Engineer: The target is an acetyltransferase, with this sequence: MIINNIKKKLYLHRCKRVAKQCGDNLKVNGESYVTPNTILGNNVNFNGMKIQGFGNVVIGDNFHSGIDCMIITSIHNYDNGNAIPYDDTVISKDVIIEDNVWLGNRVIILPGVKISEGAIIQAGSVVVNDIEKCAIVGGHPAKTFKYRDIEHYEKLKKEKKFH

The starting binder is this miniprotein: MEEEEGYSEEIKEEDRMRPQIVDAYGRLFELLFKGEPDKISEKDKKIIARAKKKYPDLYEDLMEEYEKEKAKL

Predicted complex (target, then binder):
Amino acid sequence: MIINNIKKKLYLHRCKRVAKQCGDNLKVNGESYVTPNTILGNNVNFNGMKIQGFGNVVIGDNFHSGIDCMIITSIHNYDNGNAIPYDDTVISKDVIIEDNVWLGNRVIILPGVKISEGAIIQAGSVVVNDIEKCAIVGGHPAKTFKYRDIEHYEKLKKEKKFH
Amino acid sequence: MEEEEGYSEEIKEEDRMRPQIVDAYGRLFELLFKGEPDKISEKDKKIIARAKKKYPDLYEDLMEEYEKEKAKL
């Protein structure tokens, strides 16, 4: 539909005006929100990404997200404050996503996580810990259950075969 | 001072593109595509007039995309 391309332009402008830095070829196919502490590399693709909180978010090149994804960088101070279930203070932690990462639909990334290059996060996962290079992870909490074929991945990366 | 760490300053309200601007442009271009631009509400006309002054690149980009899509019909 012609209106769909108009909406994509609107989503794109919203993200570019807010992000701290943005590389080339950003595509935003679904309504998405970033923060002023967000740095985006080249060829980043959001089908529906909500970034929130006060922590820094760095997303590398050739990143792809599915719909309804979320990156959370802040959490209430539940264990080092003066009230239950938490006090008025907030703990913020950075999220770092390296190049060539793919998030399935409805993935949630929690504060302080580093996702290494080439990782694939299965749809519906909640990422609570760092993810290794080229790991394929799933679940809540997300755990590695497979790895990419490393030789094939490195060949395509060397040949710059990015979608 | 130290509040600038991580999320040091929220985007100033004046720098944020408000959702109502996105919605108003959406409605405008739907009407344009239908050949009914005169049906735009007075509320949306005012929102768009202000948005054109603040974000002139946005309007130009949207119009360019609209013309490309219209030409396919």
């Amino acid at each position: 539909m012609i209106i769909n391309n108009i909406k994509k332009k609107l989503y794109l402008h919203r993200c570019k005006r807010v992000a701290k830095q943005c590389g080339d070829n950003l595509k935003v196919n679904g309504e998405s929100y970033v923060t002023p502490n967000t740095i985006l590399g080249n060829n980043v693709n959001f089908n529906g990404m909500k970034i929130q909180g006060f922590g820094n978010v760095v997303i590398g090149d050739n990143f792809h997200s599915g719909i309804d994804c979320m990156i959370i960088t802040s959490i209430h101070n539940y264990d080092n404050g003066n009230a239950i279930p938490y006090d008025d203070t907030v703990i913020s932690k950075d999220v770092i996503i390296e190049d060539n990462v793919w998030l399935g639909n409805r993935v949630i990334i929690l504060p302080g996580v580093k996702i290494s290059e080439g990782a694939i996060i299965q749809a519906g996962s909640v990422v609570v810990n760092d993810i290794e290079k080229c790991a394929i992870v799933g679940g809540h909490p997300a755990k590695t259950f497979k790895y990419r074929d490393i030789e094939h991945y490195e060949k395509l990366k060397k040949e710059k075969k990015f979608h | 001072m130290e509040e600038e760490e991580g999320y040091s300053e929220e985007i100033k309200e004046e720098d944020r593109m408000r959702p109502q601007i996105v919605d108003a442009y959406g409605r405008l271009f739907e009407l344009l595509f239908k050949g009914e631009p005169d049906k735009i509400s007075e509320k949306d006309k005012k929102i768009i007039a202000r948005a054109k002054k603040k974000y002139p690149d946005l309007y130009e980009d949207l119009m360019e995309e609209y013309e490309k899509e219209k030409a396919k019909l």

Which part of the target are we looking at?

Analyst: Mainly the helical stretch from its Ile2 to Val18, where greasy isoleucines and leucine sit among lysines, arginines and a histidine. The site also includes loop residues Thr35 to Asn37, Gly53 and Phe54, and Val90 on a strand. The starting binder has no reliable placement on the target. Every structure and binding effect here is a computed prediction, with no experiment behind it.

Engineer: The first round changes the binder's Phe33 to Trp in helix 1, and Asp61 to Gln and Leu62 to Ile in helix 3. What happens?

Analyst: Predicted binding is reduced. The changes enlarge a ring, remove a charge and move a branch closer to the backbone, but neither version docks reliably, so contacts cannot explain the result. The starting sequence remains the working design.

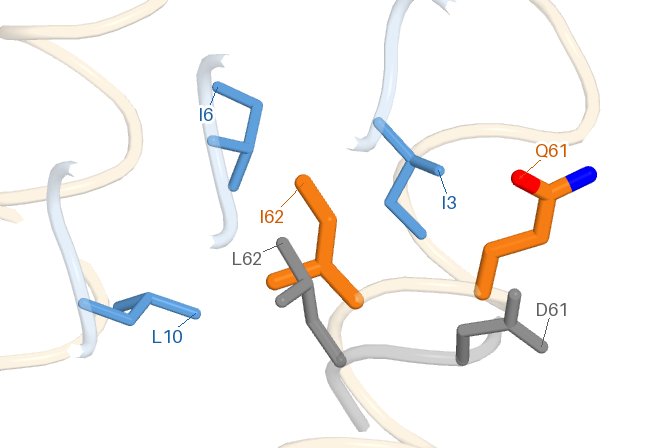
Leu62 to Ile and Asp61 to Gln near target Ile3, Ile6 and Leu10, with the old binder laid onto the new pose; old side chains are gray, new ones orange and target residues blue. These views use one predicted model apiece and draw its polar contacts as dashes; the discussion ignores those that don't recur across predictions.

Engineer: What about Tyr7 to Leu in the binder's opening loop, with Phe29 to Ile in helix 1 and Glu65 to Ile in helix 3?

Analyst: The modelled interface deteriorates. Two aromatic rings and an acid give way to aliphatic side chains, and the binder's position stays uncertain. We drop all three.

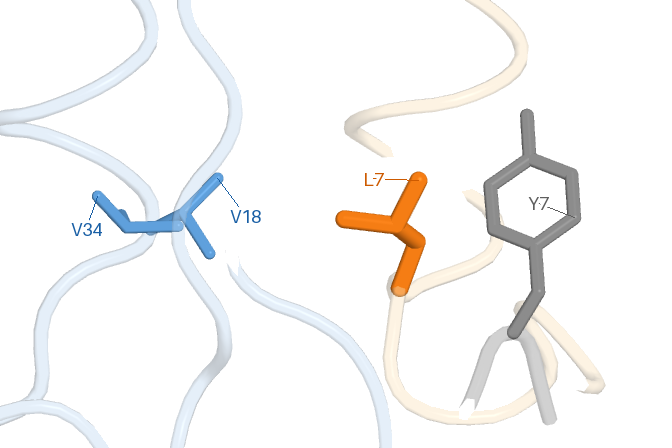
Tyr7 to Leu with target Val18 and Val34, the old binder laid onto the new pose.

Engineer: And Glu4 to Phe alone, in that same loop?

Analyst: Predicted binding is essentially unchanged. A ring offers more nonpolar surface than an acid, but it finds no dependable partner, and Glu4 stays.

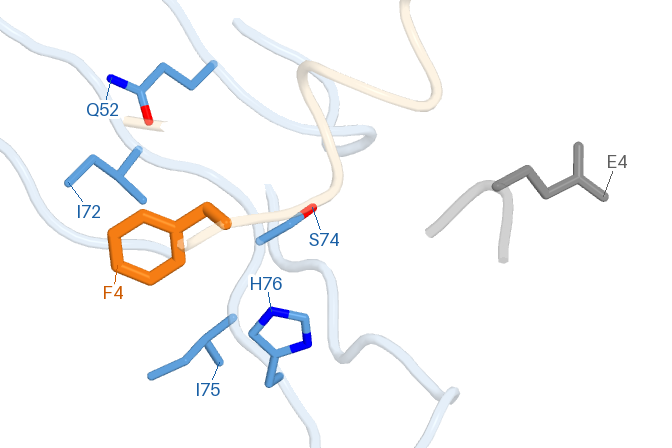
Glu4 to Phe with target Gln52, Ile75 and His76, the old binder laid onto the new pose.

Engineer: Next come Tyr7 to His, Val22 to Gln in helix 1, and Glu69 to Ile in helix 3.

Analyst: Together they reduce predicted binding. Position 22 turns polar and position 69 greasy, but with no trustworthy complex before or after, I cannot assign blame. None is kept.

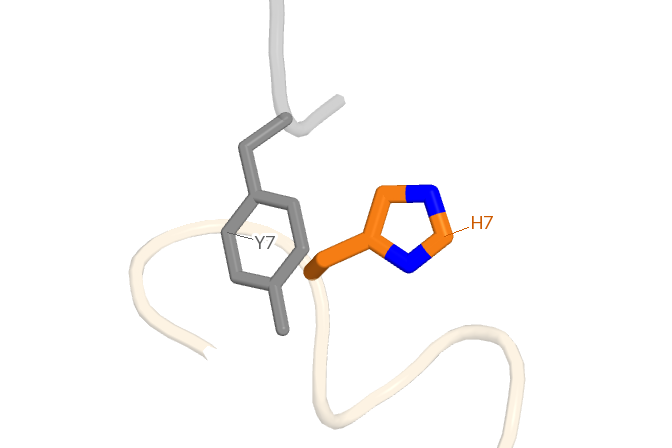
Tyr7 to His, the old binder laid onto the new pose, with no target residue close enough to draw.

Engineer: How do Gly6 to Ala in the loop, Glu30 to Lys in helix 1 and Glu65 to Gly fare?

Analyst: The modelled interface deteriorates, so we discard them. Glycine tends to loosen a helix, and swapping acids away may be unhelpful beside such a basic site. Both are guesses, since the docking remains unresolved.

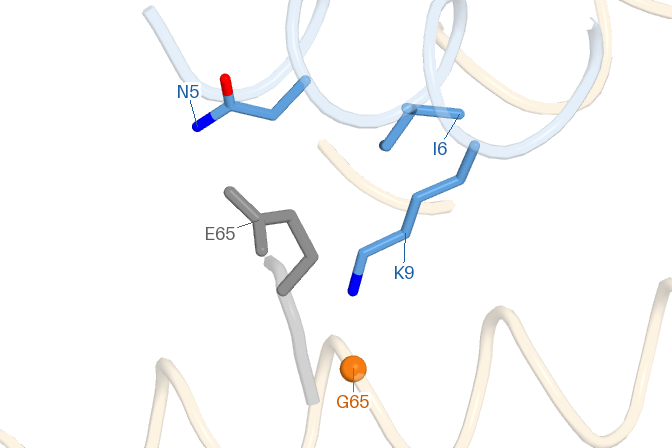
Glu65 to Gly with target Asn5, Ile6 and Lys9.

Engineer: What does Met17 to Phe do in helix 1?

Analyst: It leaves predicted binding about unchanged. Met17 has no assignable contact, whereas the new ring rests against the target's Arg14. Aromatic faces suit arginine's flat end, but this contact brings no clear gain, and we keep Met17.

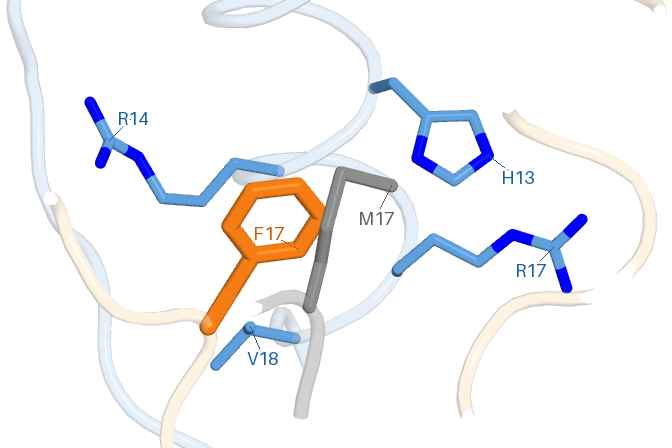
Met17 to Phe with target His13, Arg14, Arg17 and Val18.

Engineer: Now Phe33 to Leu, with Leu58 to Lys and Glu69 to Lys in helix 3?

Analyst: Predicted binding is reduced. The added positive charge could be repelled by the target's lysines and arginines, though there is no settled pose to check that against. The working design stands.

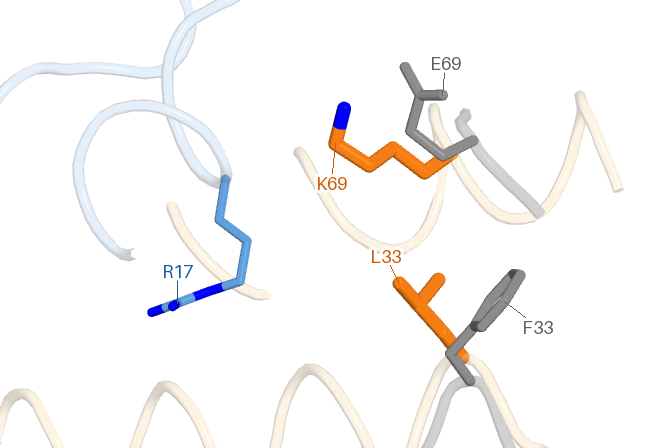
Glu69 to Lys and Phe33 to Leu with target Arg17, the old binder laid onto the new pose.

Engineer: And Glu9 to Gln, near the start of helix 1?

Analyst: Predicted binding stays much the same. The amide keeps the shape and removes the charge, leaving the placement as doubtful as before. It is not adopted.

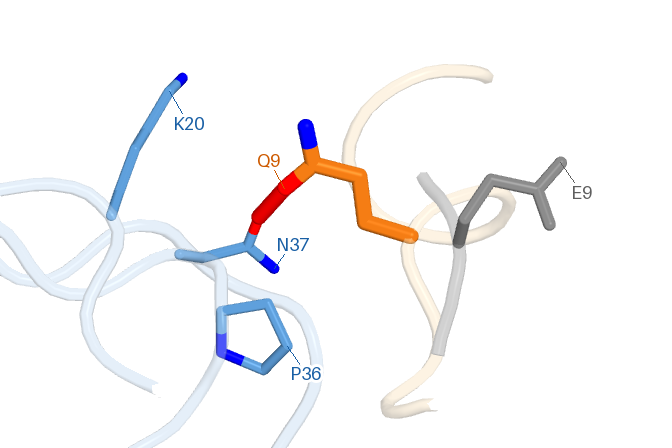
Glu9 to Gln with target Lys20, Pro36 and Asn37.

Engineer: This round combines Gly6 to Thr, Val22 to Trp and Glu65 to Phe.

Analyst: The modelled interface deteriorates. All three add bulk, two of them as large rings, without giving the binder a definite seat. We set them aside.

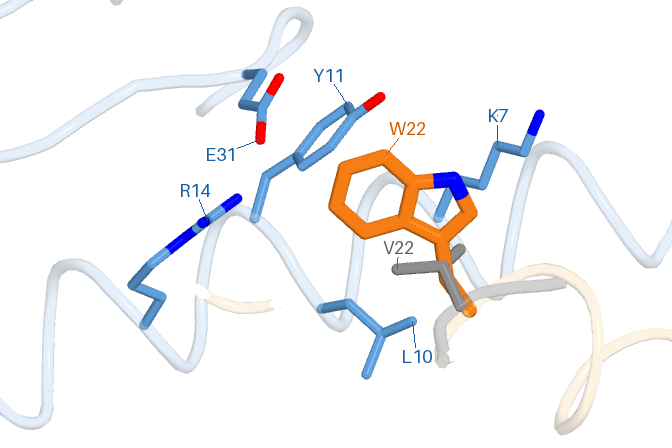
Val22 to Trp with target Lys7, Leu10, Tyr11 and Arg14, the old binder laid onto the new pose.

Engineer: What follows from Tyr7 to Met, Phe29 to Tyr and Leu62 to Tyr?

Analyst: Reduced predicted binding, and none carries forward. The loop loses a ring and two nonpolar helix positions gain hydroxyls, but the models are too uncertain to show which matters.

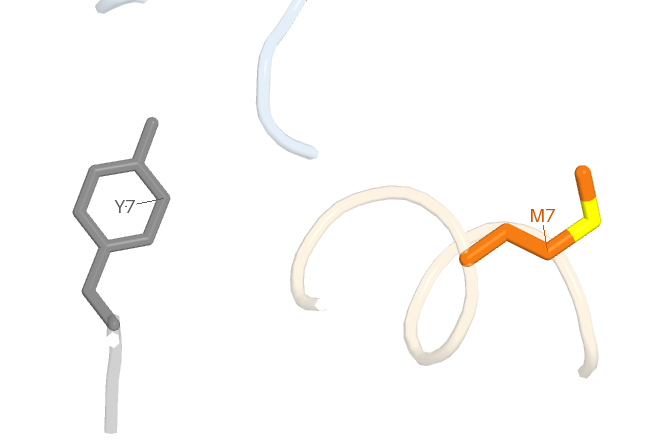
Tyr7 to Met, the old binder laid onto the new pose, with no target residue within drawing range.

Engineer: How about Glu5 to Phe in the opening loop?

Analyst: Predicted binding is more or less unchanged. As at position 4, trading an acid for a ring fails to anchor the binder, so Glu5 remains.

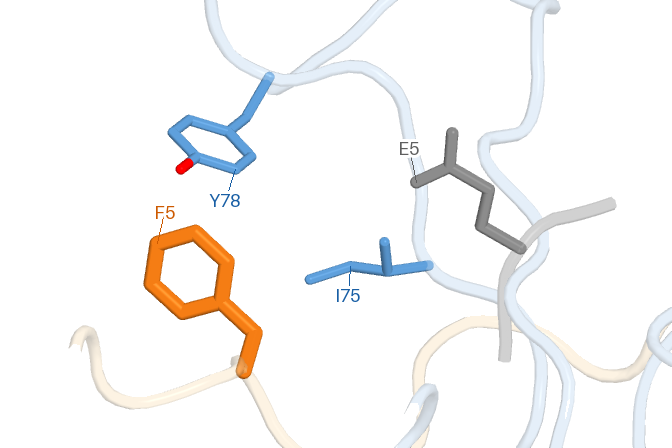
Glu5 to Phe with target Ile75 and Tyr78, the old binder laid onto the new pose.

Engineer: Then Asp15 to Ile and Glu30 to Tyr in helix 1, plus Glu69 to Arg?

Analyst: That set reduces predicted binding and is dropped. It removes three acids and adds a base, plausibly a poor match for a positively charged surface, although no credible pose supports that reading.

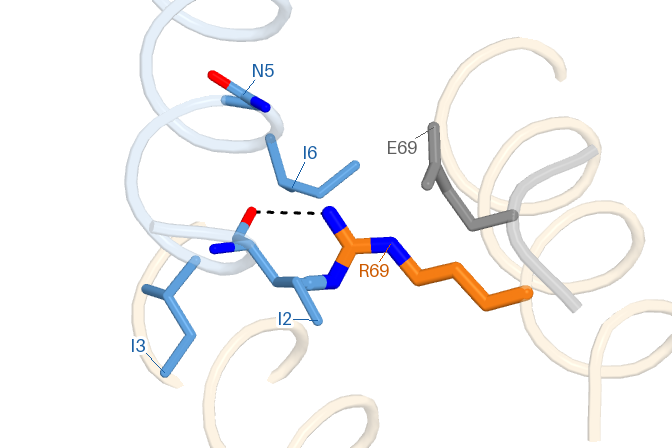
Glu69 to Arg with target Ile2, Ile3, Asn5 and Ile6, the old binder laid onto the new pose.

Engineer: What does Arg18 to Tyr do, in the middle of helix 1?

Analyst: Predicted binding is greatly improved. With Arg18 the binder has no defined position, but with Tyr18 it settles against the target helix. The ring lies on the target's Leu10 and Arg14, and the side chain hydrogen-bonds to His13 and to the backbone of Leu10.

Tyrosine probably suits this spot because it covers nonpolar surface while placing a hydroxyl beside polar partners. The change also removes a positive charge that would face Arg14. As the sole change, it earns the credit, and this becomes the working design.

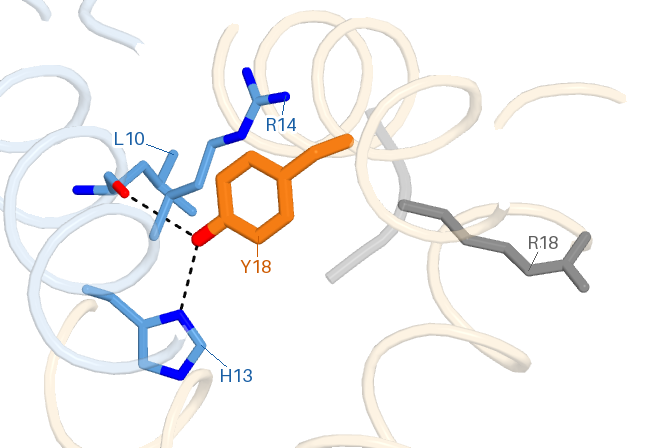
Arg18 to Tyr with target Leu10, His13 and Arg14.

Engineer: On that design, what about Glu4 to Arg, Glu10 to Phe in helix 1, and Glu69 to Asp?

Analyst: The modelled interface deteriorates. Phe10 reaches the target's Gly53, Phe54, Ser74 and Val90, where Glu10 has no lasting contact. However, the pose shifts, Arg4 loses Glu4's contact with Phe54, and the binder's Tyr7 leaves the target's Pro36. Asp69 still meets the target's Ile2 and Asn5, hydrogen bond included. The new patch may come at the expense of the existing fit, and we keep none of the three.

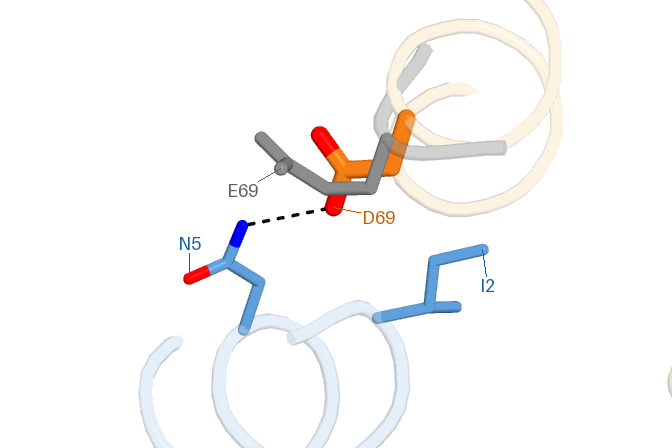
Glu69 to Asp with target Ile2 and Asn5.

Engineer: And Val22 to Ile, Glu30 to Ala and Leu58 to Phe?

Analyst: Predicted binding is sharply reduced. In the working design, Val22 sits against the target's Leu10 and Tyr11, Glu30 against Ile3, and Leu58 against Leu10 and His13. The variant no longer docks reliably at all. Two larger side chains may crowd Leu10 while alanine withdraws cover from Ile3, but these effects cannot be separated. The set is rejected.

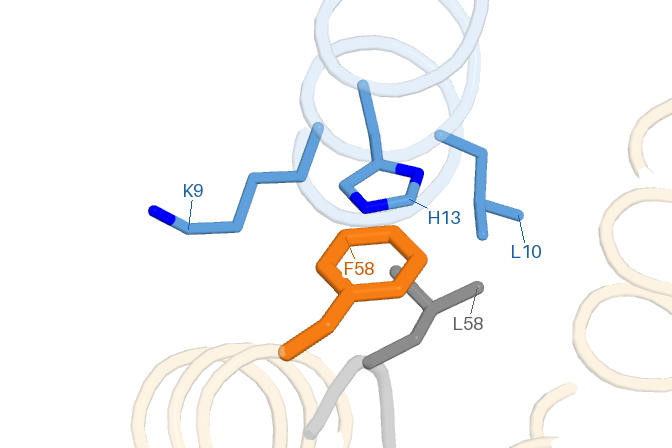
Leu58 to Phe with target Lys9, Leu10 and His13.

Engineer: Next are Phe29 to Ile, Tyr55 to Gln in the loop before helix 3, and Leu62 to Phe.

Analyst: The modelled interface deteriorates badly. Beforehand, Phe29 covers the target's Ile6, Tyr55 leans on His13 and Arg17, and Leu62 nestles among Ile6, Lys9 and Leu10. Afterwards the placement is uncertain again. Removing two contacting rings and forcing another into a leucine's space could each spoil the fit. We keep the earlier residues.

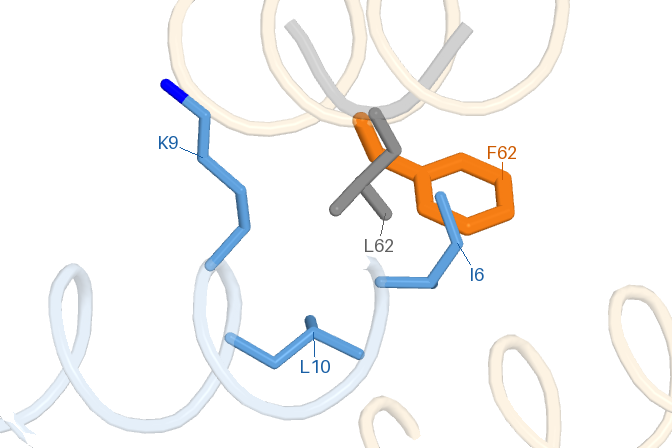
Leu62 to Phe with target Ile6, Lys9 and Leu10, the variant laid onto the earlier design's pose.

Engineer: What happens with Phe33 to Tyr, Leu62 to Ile and Glu69 to Asp?

Analyst: Predicted binding is reduced. Tyr33 still touches the target's Ile2, and Ile62 keeps leucine's partners. The shorter Asp69 retains Ile2 and the hydrogen bond to Asn5, but no longer lies snugly against Asn5. Elsewhere, the binder's Leu73 gains Ile2, while its Glu4, Tyr7 and Glu65 lose the target's Phe54, Pro36 and Ile6 respectively. Even conservative swaps seem able to disturb distant contacts, and these are not retained.

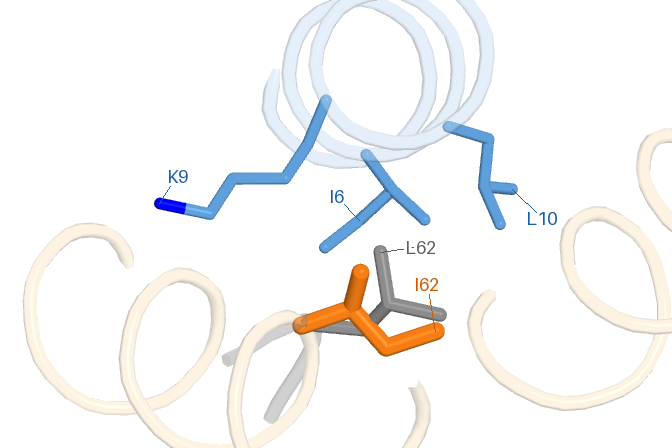
Leu62 to Ile with target Ile6, Lys9 and Leu10.

Engineer: How about Val22 to Ala, Glu30 to Ile, and Leu73 to Gln at the binder's tail?

Analyst: The reduction in predicted binding is large. Ala22 keeps the target's Leu10 but loses Tyr11, Ile30 only grazes Ile3, and Gln73 gives up leucine's faint touch on Ile2. The binder's Tyr25 moves from Leu10 to Ile6, its Ile21 gains Leu10 and its Phe29 gains Ile2, while Glu65 loses Ile6. Tyr18 also loses its hydrogen bond to the Leu10 backbone. I infer that the helix sits differently and the new contacts do not make up for the lost ones. The working design stays.

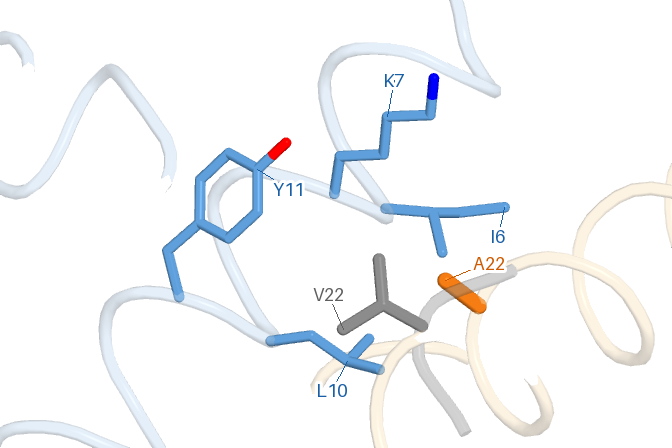
Val22 to Ala with target Ile6, Lys7, Leu10 and Tyr11.

Engineer: And Gly6 to Glu, with Glu14 to Met and Gly26 to Val in helix 1?

Analyst: The modelled interface improves, and all three carry forward. Gly26 only brushes the target's Ile3, whereas Val26 rests on Lys7, probably filling space that glycine leaves empty. Met14 stays against the target's Arg17 despite giving up Glu14's salt bridge; arginine's carbon stem can accept a nonpolar partner. Glu6 just reaches the target's Phe54, which Glu4 now leaves. The binder's Tyr7 and Glu65 also gain hydrogen bonds to the target's Asn37 and Asn5 respectively. No single change can claim the gain.

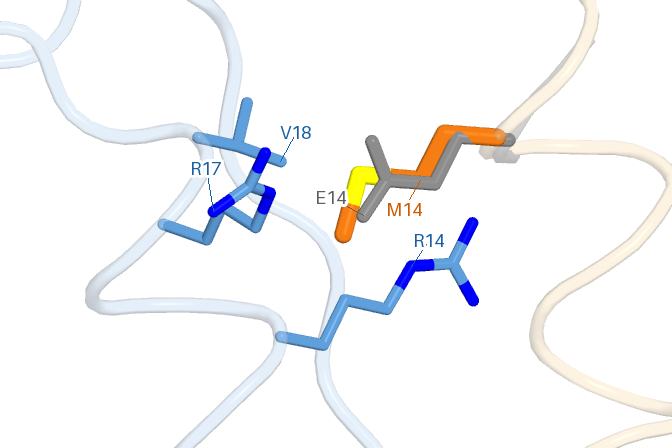
Glu14 to Met with target Arg14, Arg17 and Val18.

Engineer: Which design comes out best overall?

Analyst: The one carrying Arg18 to Tyr, Gly6 to Glu, Glu14 to Met and Gly26 to Val. Its predicted binding is greatly improved over the start, and its interface is modelled with confidence.

Its sequence is: MEEEEEYSEEIKEMDRMYPQIVDAYVRLFELLFKGEPDKISEKDKKIIARAKKKYPDLYEDLMEEYEKEKAKL

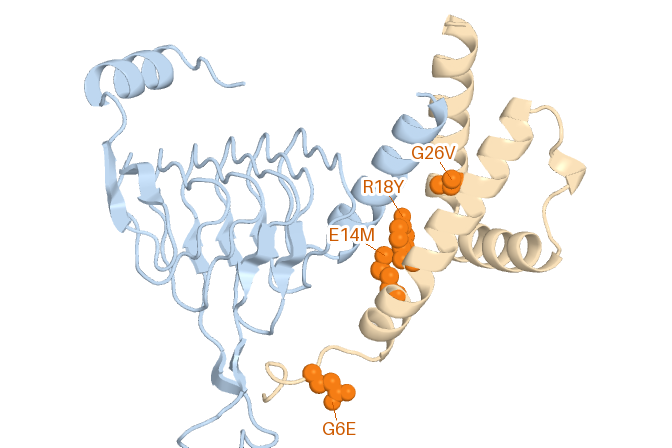
The whole final complex, with the target pale blue, the binder pale orange and side chains that differ from the start as orange spheres.

Engineer: So what does this target want from a binder?

Analyst: The predictions favor two binder helices lying along the target's opening helix. The clearest preference is tyrosine at binder position 18, covering the target's Leu10 and Arg14 and hydrogen-bonding to His13 and the backbone. Around it, they favor modest aliphatic side chains: Val22 and Leu58 on Leu10, Leu62 on Ile6 and Leu10, and Val26 on Lys7. Rings cover more of the helix, with Tyr25 on Leu10, Phe29 on Ile6, Phe33 and Tyr66 on Ile2, and Tyr55 on His13 and Arg17.

At the edges, the binder's Asp15 forms a salt bridge with the target's Arg14, Met14 meets Arg17, Glu30 lies on Ile3, and Glu65 and Glu69 hydrogen-bond to Asn5. Its Tyr7 holds the target's loops, touching Pro36 and Phe54 and hydrogen-bonding to Asn37 and the Gly53 backbone, with Ile11 also on Pro36.

The predictions disfavor arginine at binder position 18. More tentatively, since these changes come only in groups, they argue against resizing positions 22, 58 and 62, removing the contacting rings, or adding positive charge opposite this basic helix.